The target is a DUF3846 domain-containing protein from Micrococcaceae: MNQLLNALVIPARLNHPVHIRPLQLDAASRQRVAAGEVAVLAGKDWRAYLSNESGRTFHNVRAEVLLREAGVDVESTIHGTVTFLGQAEPWEETDAPRHLIRLAEQLFDMPLAA

The starting binder is an 86-residue miniprotein: MKELFKKAFDKLQRMLSKLLKRVKSSKKKKEKKKIIENFVKDFNEFSKKTSKLMKDNPGEFDEEEFESALKQAWNLAKYLERRVNE

In silico complex, binder last:
């Protein structure tokens, strides 16, 4: 049975709102990470998935700021949409942590889903 | 999306990207403060110019989306200012 997790999604474009959406992690998604098509950054209780968007990708300033506030200073610039999930022991994905969502709300004027 | 809105929005994205990159590469607090001050001046000028463009070109802008993007850019600049002053 597939598990839906509440993910914090930060699109690169400022006119695309930061939002929470259900996300299903399946074997295909994990294979894309293993193949290097999706980069993963991790903190204490969260993971960030960096998708490679072709074409008109923008520097994702919001995601870079959130990562820095969450304790990760990424040396290279981050482009494209970034998706956050929670991380539990033993390295199991969970819903995005409330503290990340709260931080995003404070920083980005995030509209909540209805 | 209308071409004028897209051009204005892309410029805002680039201004913010440049701000973050320059603040990150700077090692001195005084230099970081100057970078942020310059952004604030550019942002205020940009905001005035785009406000005039929206008034002069009705229907070319999604005003709600653009105002939200402006607010977010401002909030991020204020965030960087707080970090530098700490």
């Amino acid at each position: 049975m597939n598990q839906l997790l509440n993910a914090l999604v930060i699109p690169a474009r400022l006119n695309h709102p930061v939002h929470i959406r259900p996300l299903q992690l399946d074997a295909a998604s994990r294979q894309r990470v293993a193949a290097g098509e999706v980069a993963v950054l991790a903190g204490k209780d969260w993971r960030a998935y960096l998708s490679n968007e072709s074409g008109r990708t923008f520097h994702n300033v919001r995601a870079e700021v959130l990562l820095r506030e969450a304790g990760v200073d990424v040396e290279s610039t981050i482009h494209g949409t970034v998706t956050f999930l929670g991380q539990a022991e033993p390295w199991e994905e969970t819903d995005a942590p409330r503290h990340l969502i709260r931080l995003a709300e404070q920083l980005f004027d995030m509209p909540l889903a209805a | 999306m209308k071409e004028l809105f897209k051009k204005a929005f892309d410029k805002l994205q680039r201004m913010l990207s440049k701000l973050l990159k320059r603040v990150k590469s700077s090692k001195k607090k005084k230099e970081k403060k100057k970078i942020i001050e310059n952004f604030v001046k550019d942002f205020n000028e940009f905001s005035k110019k785009t406000s005039k463009l929206m008034k002069d070109n009705p229907g070319e802008f999604d005003e709600e989306e653009f105002e939200s993007a402006l607010k977010q850019a401002w909030n991020l600049a204020k965030y960087l200012e707080r970090r530098v002053n700490e």

The target site combines hydrophobic side chains (L14, V61, V65, L107, F108), charged ones (R62, E64, R68, E69, D109) and loop residues such as N15, F58 and H59. The binder meets it with helices 1 and 3. All structures and binding outcomes here are computed predictions, not measurements. Each trial makes its swaps in the baseline, the best binder so far.

Trial 1. Would you expect S17Y+K71H to help the binder engage the target?

Result: No, predicted engagement falls sharply. S17, on helix 1, hydrogen-bonds to target H59, and K71, on helix 3, forms a salt bridge with target D109. The variant cannot be placed reliably, so its contacts are unknown, though tyrosine may be too bulky for the serine's spot.

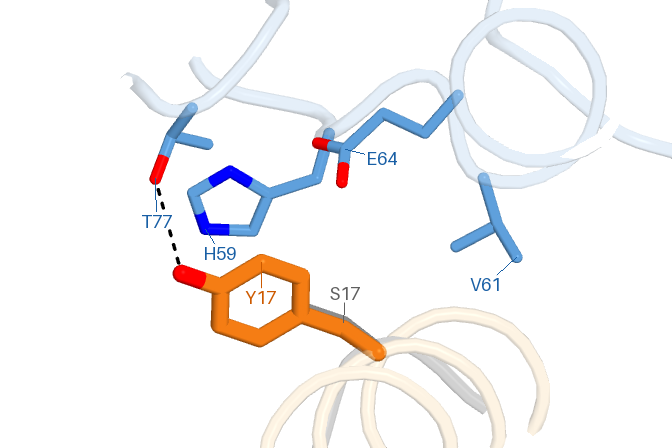
S17Y near target H59, V61, E64 and T77, with the old side chain gray, the new one orange and target residues blue. The close-ups each come from a single predicted structure, whose polar contacts are dashed; some don't hold up in repeat predictions, and the text doesn't count them.

Trial 2. Does E65F+L80Q, both on helix 3, impair binding?

Result: Yes, predicted binding is badly impaired. F65 rests against target N15 and P17 but cannot keep the glutamate's hydrogen bond to N15, while Q80 only grazes the target. Binder L16, A69 and Q72 also lose contacts with target L14, suggesting a disturbed fit along that loop.

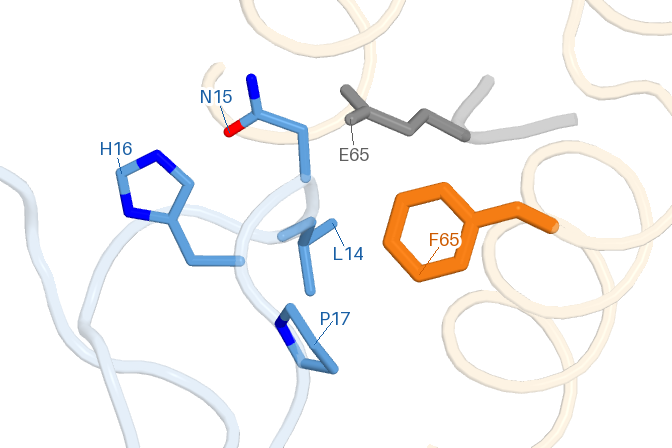
E65F beside target L14, N15, H16 and P17.

Trial 3. Imagine a binder that differs from the baseline only by L20E+E65D. How would its affinity compare?

Result: Predicted affinity is higher, and this becomes the baseline. On helix 1, E20 keeps the leucine's contact with target V61, reaches H59 and adds a salt bridge to R68, plausibly outweighing repulsion from nearby E64. D65 still touches target N15 without the hydrogen bond, and binder L76 gains contact with target V61 and R62. Neither swap can be credited alone.

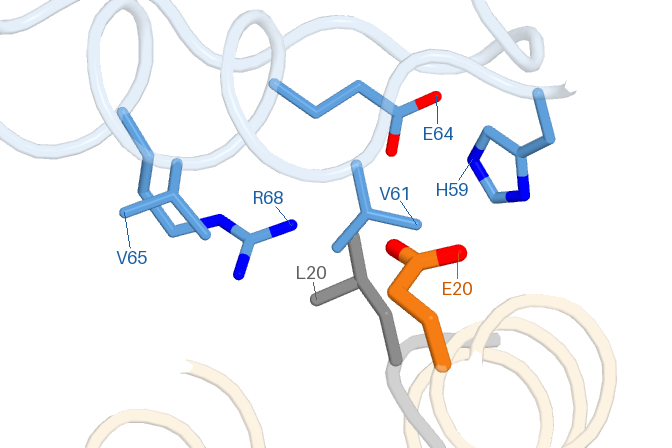
L20E among target H59, V61, E64, V65 and R68.

Trial 4. What does F9W+Y79Q do to binding?

Result: It severely impairs predicted binding. F9, on helix 1, lies against target R13, L14, N15 and F58. Y79, on helix 3, covers target V65 and L107 and hydrogen-bonds to E69. No dependable model of the complex emerges; enlarging one ring or removing the other could be responsible.

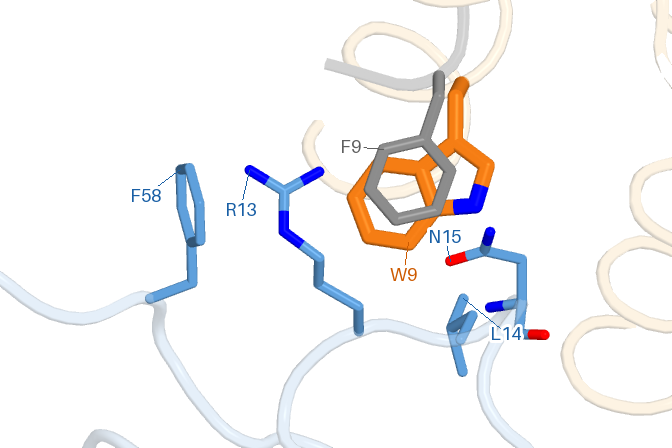
F9W beside target R13, L14, N15 and F58.

Trial 5. Would S17N+R83E leave the binder binding any differently from the baseline?

Result: Yes, it is expected to bind much more weakly. N17 now hydrogen-bonds to the backbone of target H59, while binder E20 and K21 lose touch with that histidine. On helix 3, reversing the charge at 83 removes a salt bridge to target E69 and leaves no lasting contact.

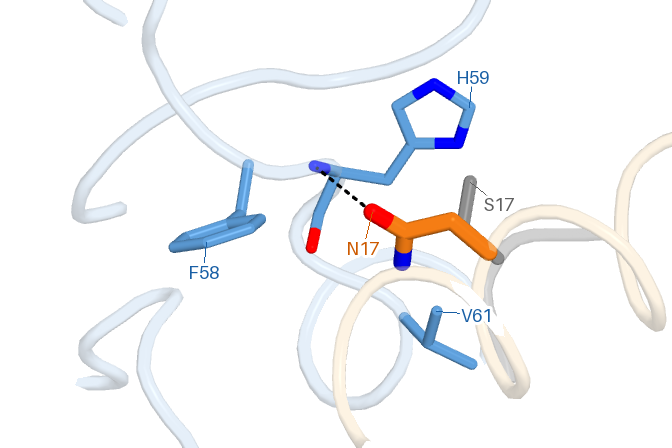
S17N near target F58, H59 and V61.

Trial 6. Would you expect E20K+Y79E to help engagement?

Result: No, it should hinder engagement greatly. The model finds no trustworthy placement, but both charges look ill suited: lysine replaces the partner of target R68, and glutamate replaces the tyrosine that bonds to the acidic target E69.

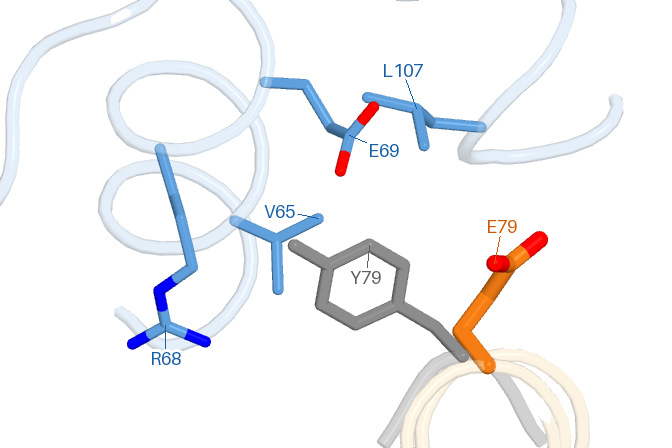
Y79E, laid onto the earlier design's pose, with target V65, R68, E69 and L107.

Trial 7. Does Q72L+L76I, both on helix 3, impair binding?

Result: Yes, heavily, according to the prediction. L72 touches target L14, R62 and F108 but gives up the glutamine's hydrogen bond to the F108 backbone. L76 sits among target V61, R62, V65 and F108, whereas I76, which branches closer to the backbone, reaches only V61. Either loss may matter.

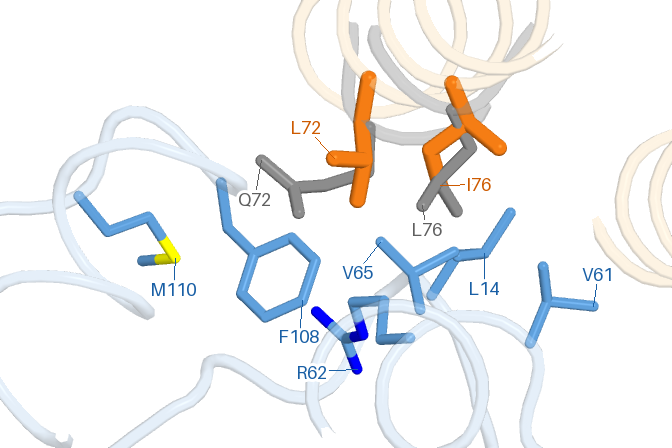
L76I and Q72L among target L14, V61, R62, V65, F108 and M110.

Trial 8. How would the affinity of a binder carrying Q13F+E20A compare with the baseline's?

Result: Computed affinity is far lower. On helix 1, F13 stays against target L14 and F58, but its ring cannot replace the glutamine's hydrogen bond to the L14 backbone. A20 retains target V61 and forfeits the R68 salt bridge. Nonpolar contact seems a poor substitute for these polar links.

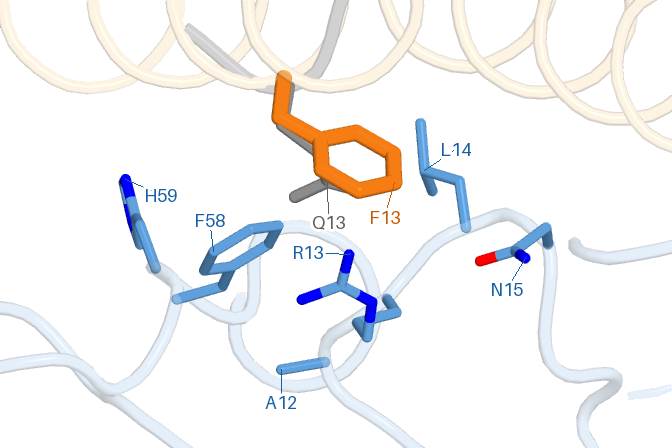
Q13F beside target A12, R13, L14, N15, F58 and H59.

Trial 9. What does Q13I+K24L do to binding?

Result: It strongly impairs modelled binding. I13 touches only target L14, losing both the backbone hydrogen bond and F58. Further along helix 1, L24 leans on target R68 but has no charge to continue the lysine's salt bridge with E64.

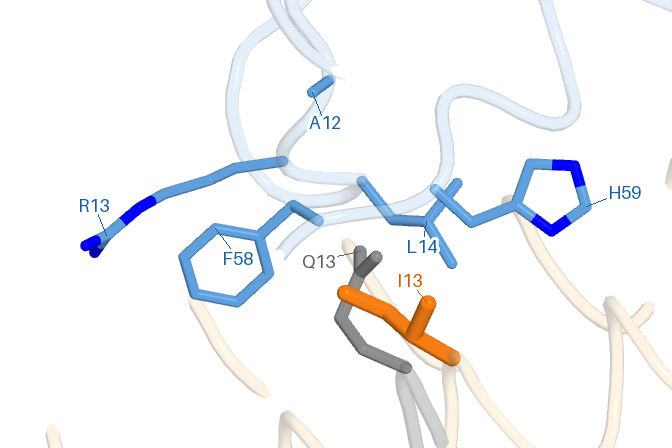
Q13I beside target A12, R13, L14, F58 and H59.

Trial 10. Would F9Y+L76E make the binder bind any differently?

Result: Yes, far more weakly in the prediction. The bound arrangement is too uncertain to read. Y9 adds a hydroxyl to the ring lying by target F58, and E76 brings a charge to the greasy patch of target V61, V65 and F108, which is probably costly.

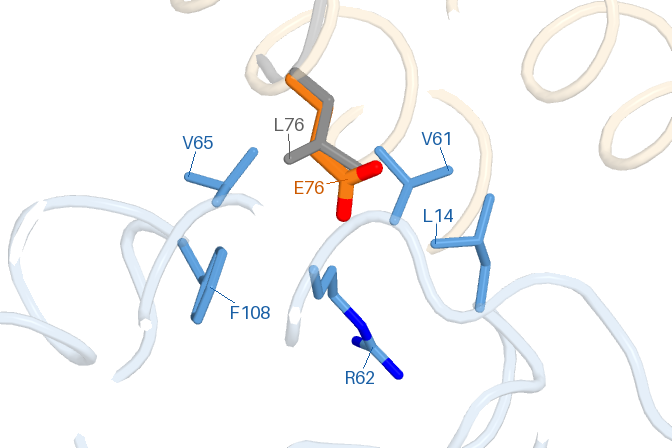
L76E, laid onto the earlier design's pose, with target L14, V61, R62, V65 and F108.

Trial 11. Would you expect Q13R+K21E to help engagement?

Result: No, predicted engagement drops steeply. Again the binder has no reliable placement. Arginine may be too long to reproduce the bond from Q13 to the target L14 backbone, and E21 reverses the charge of a helix 1 residue that rests on target H59.

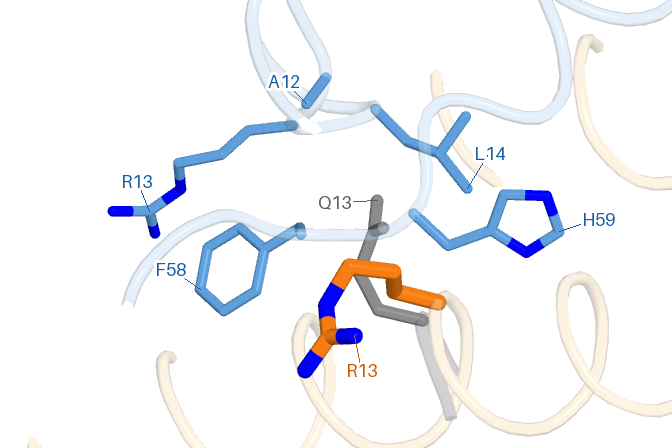
Q13R beside target A12, R13, L14, F58 and H59.

Trial 12. Does S17D+N75A impair binding?

Result: Yes, binding is predicted to suffer greatly. D17 touches target H59 without the serine's hydrogen bond. Binder E20 and K21 lose H59 too, and K71 loses its salt bridge to target D109. Position 75, on helix 3, only skims the target before and after, so suspicion leans toward S17D.

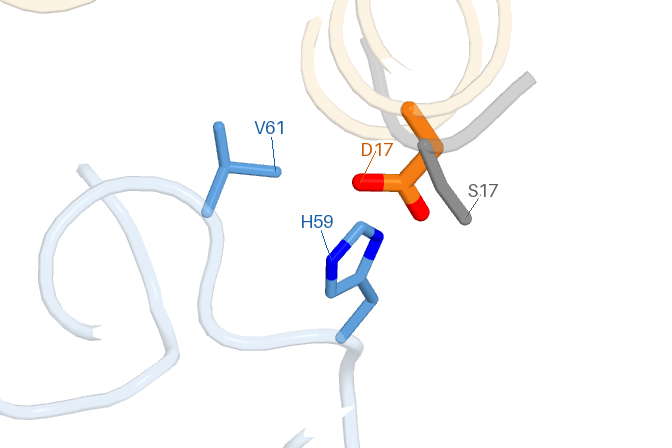
S17D near target H59 and V61.

Trial 13. Imagine the baseline with L16A+E20D. How would its affinity compare?

Result: Predicted affinity is roughly unchanged, and the baseline stays. D20 keeps the salt bridge to target R68. On helix 1, A16 largely withdraws from target L14 and V61, and binder L76 also sheds contacts. A new hydrogen bond from binder N75 to the target F108 backbone may compensate.

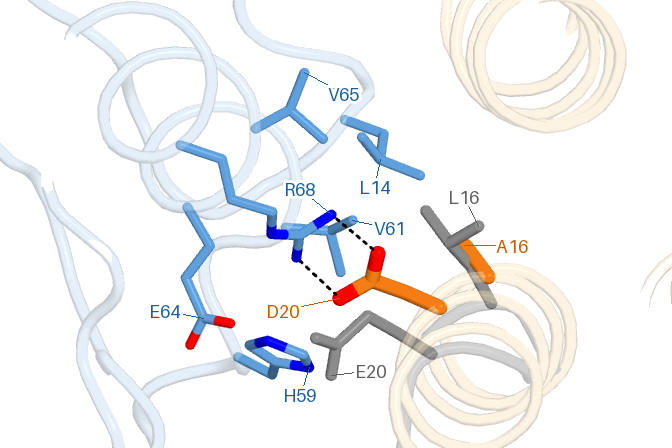
E20D and L16A among target L14, H59, V61, E64, V65 and R68.

Trial 14. What does K71H+Y79T do to binding?

Result: It impairs predicted binding. H71 trades the salt bridge with target D109 for a hydrogen bond. T79 still touches target E69 and L107, but loses V65 and the hydrogen bond to E69, presumably because threonine lacks tyrosine's reach.

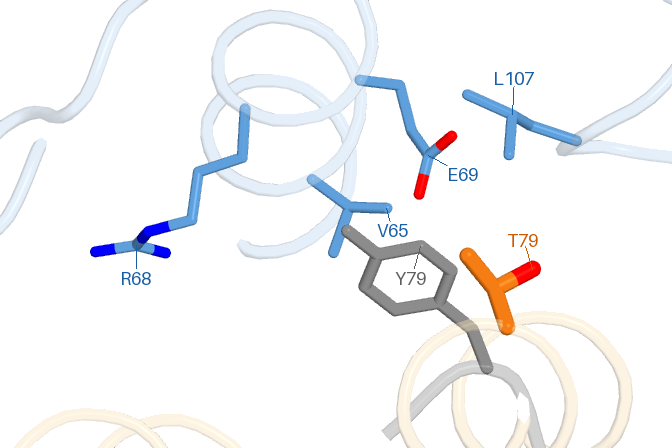
Y79T near target V65, R68, E69 and L107.

Trial 15. Would F5Y+D42S leave the binder binding any differently?

Result: Yes, it is predicted to bind more strongly, and it becomes the baseline. Position 5, on helix 1, only brushes target N15 with either ring, and position 42, on helix 2, makes no sustained target contact. Binder R83 stops touching the like-charged target R68, but the contacts do not really explain the gain.

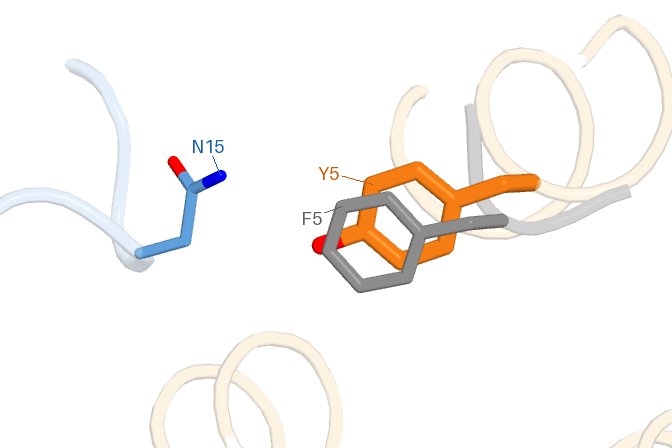
F5Y near target N15.

Trial 16. Would you expect S17D+K71Y to help engagement?

Result: No, it should hinder engagement severely. The variant yields no credible complex. K71 makes only glancing contact with target D109 in this baseline, so disturbing the bond from S17 to target H59 is a plausible cause, although the bulky Y71 could contribute.

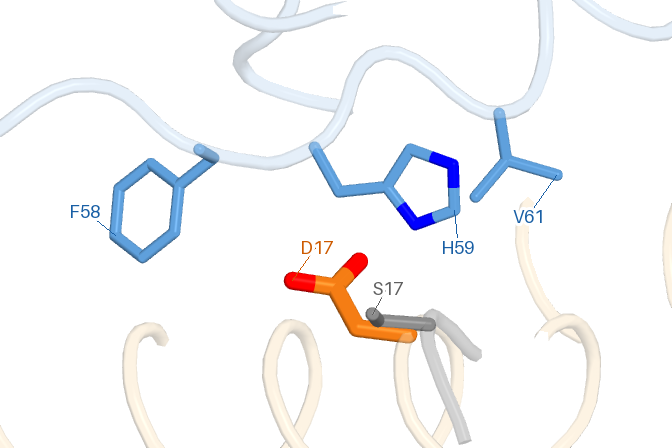
S17D near target F58, H59 and V61.

The best design comes from trial 15, carries F5Y+L20E+D42S+E65D and is predicted to bind far better than the start: MKELYKKAFDKLQRMLSKLEKRVKSSKKKKEKKKIIENFVKSFNEFSKKTSKLMKDNPGEFDEEDFESALKQAWNLAKYLERRVNE

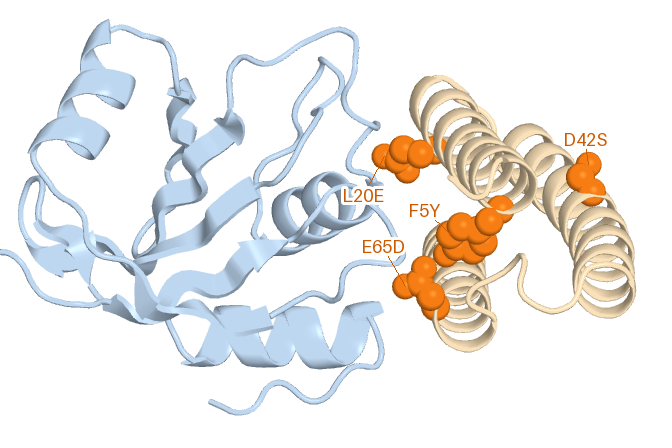
The final complex, with the target pale blue, the binder pale orange and side chains that differ from the start as orange spheres.

Because the swaps came in pairs, what this target wants at any one position is an inference. On binder helix 1, the predictions favor phenylalanine at 9 against target F58 and the R13–N15 loop, glutamine at 13 to bond with that loop's backbone, and a small serine at 17 for target H59. They favor an acid at 20 for target R68, with lysine at 24 for target E64.

On helix 3, they favor a polar residue such as aspartate at 65 for target N15, glutamine at 72 for target R62 and the F108 backbone, and leucine at 76 for the hydrophobic patch. Tyrosine at 79 and arginine at 83 both serve target E69.

The predictions argue against larger residues at 9 or 17, hydrophobic replacements for the polar links at 13, 24, 65 and 72, a shorter side chain at 79, lysine at 20, and acids at 76, 79 or 83.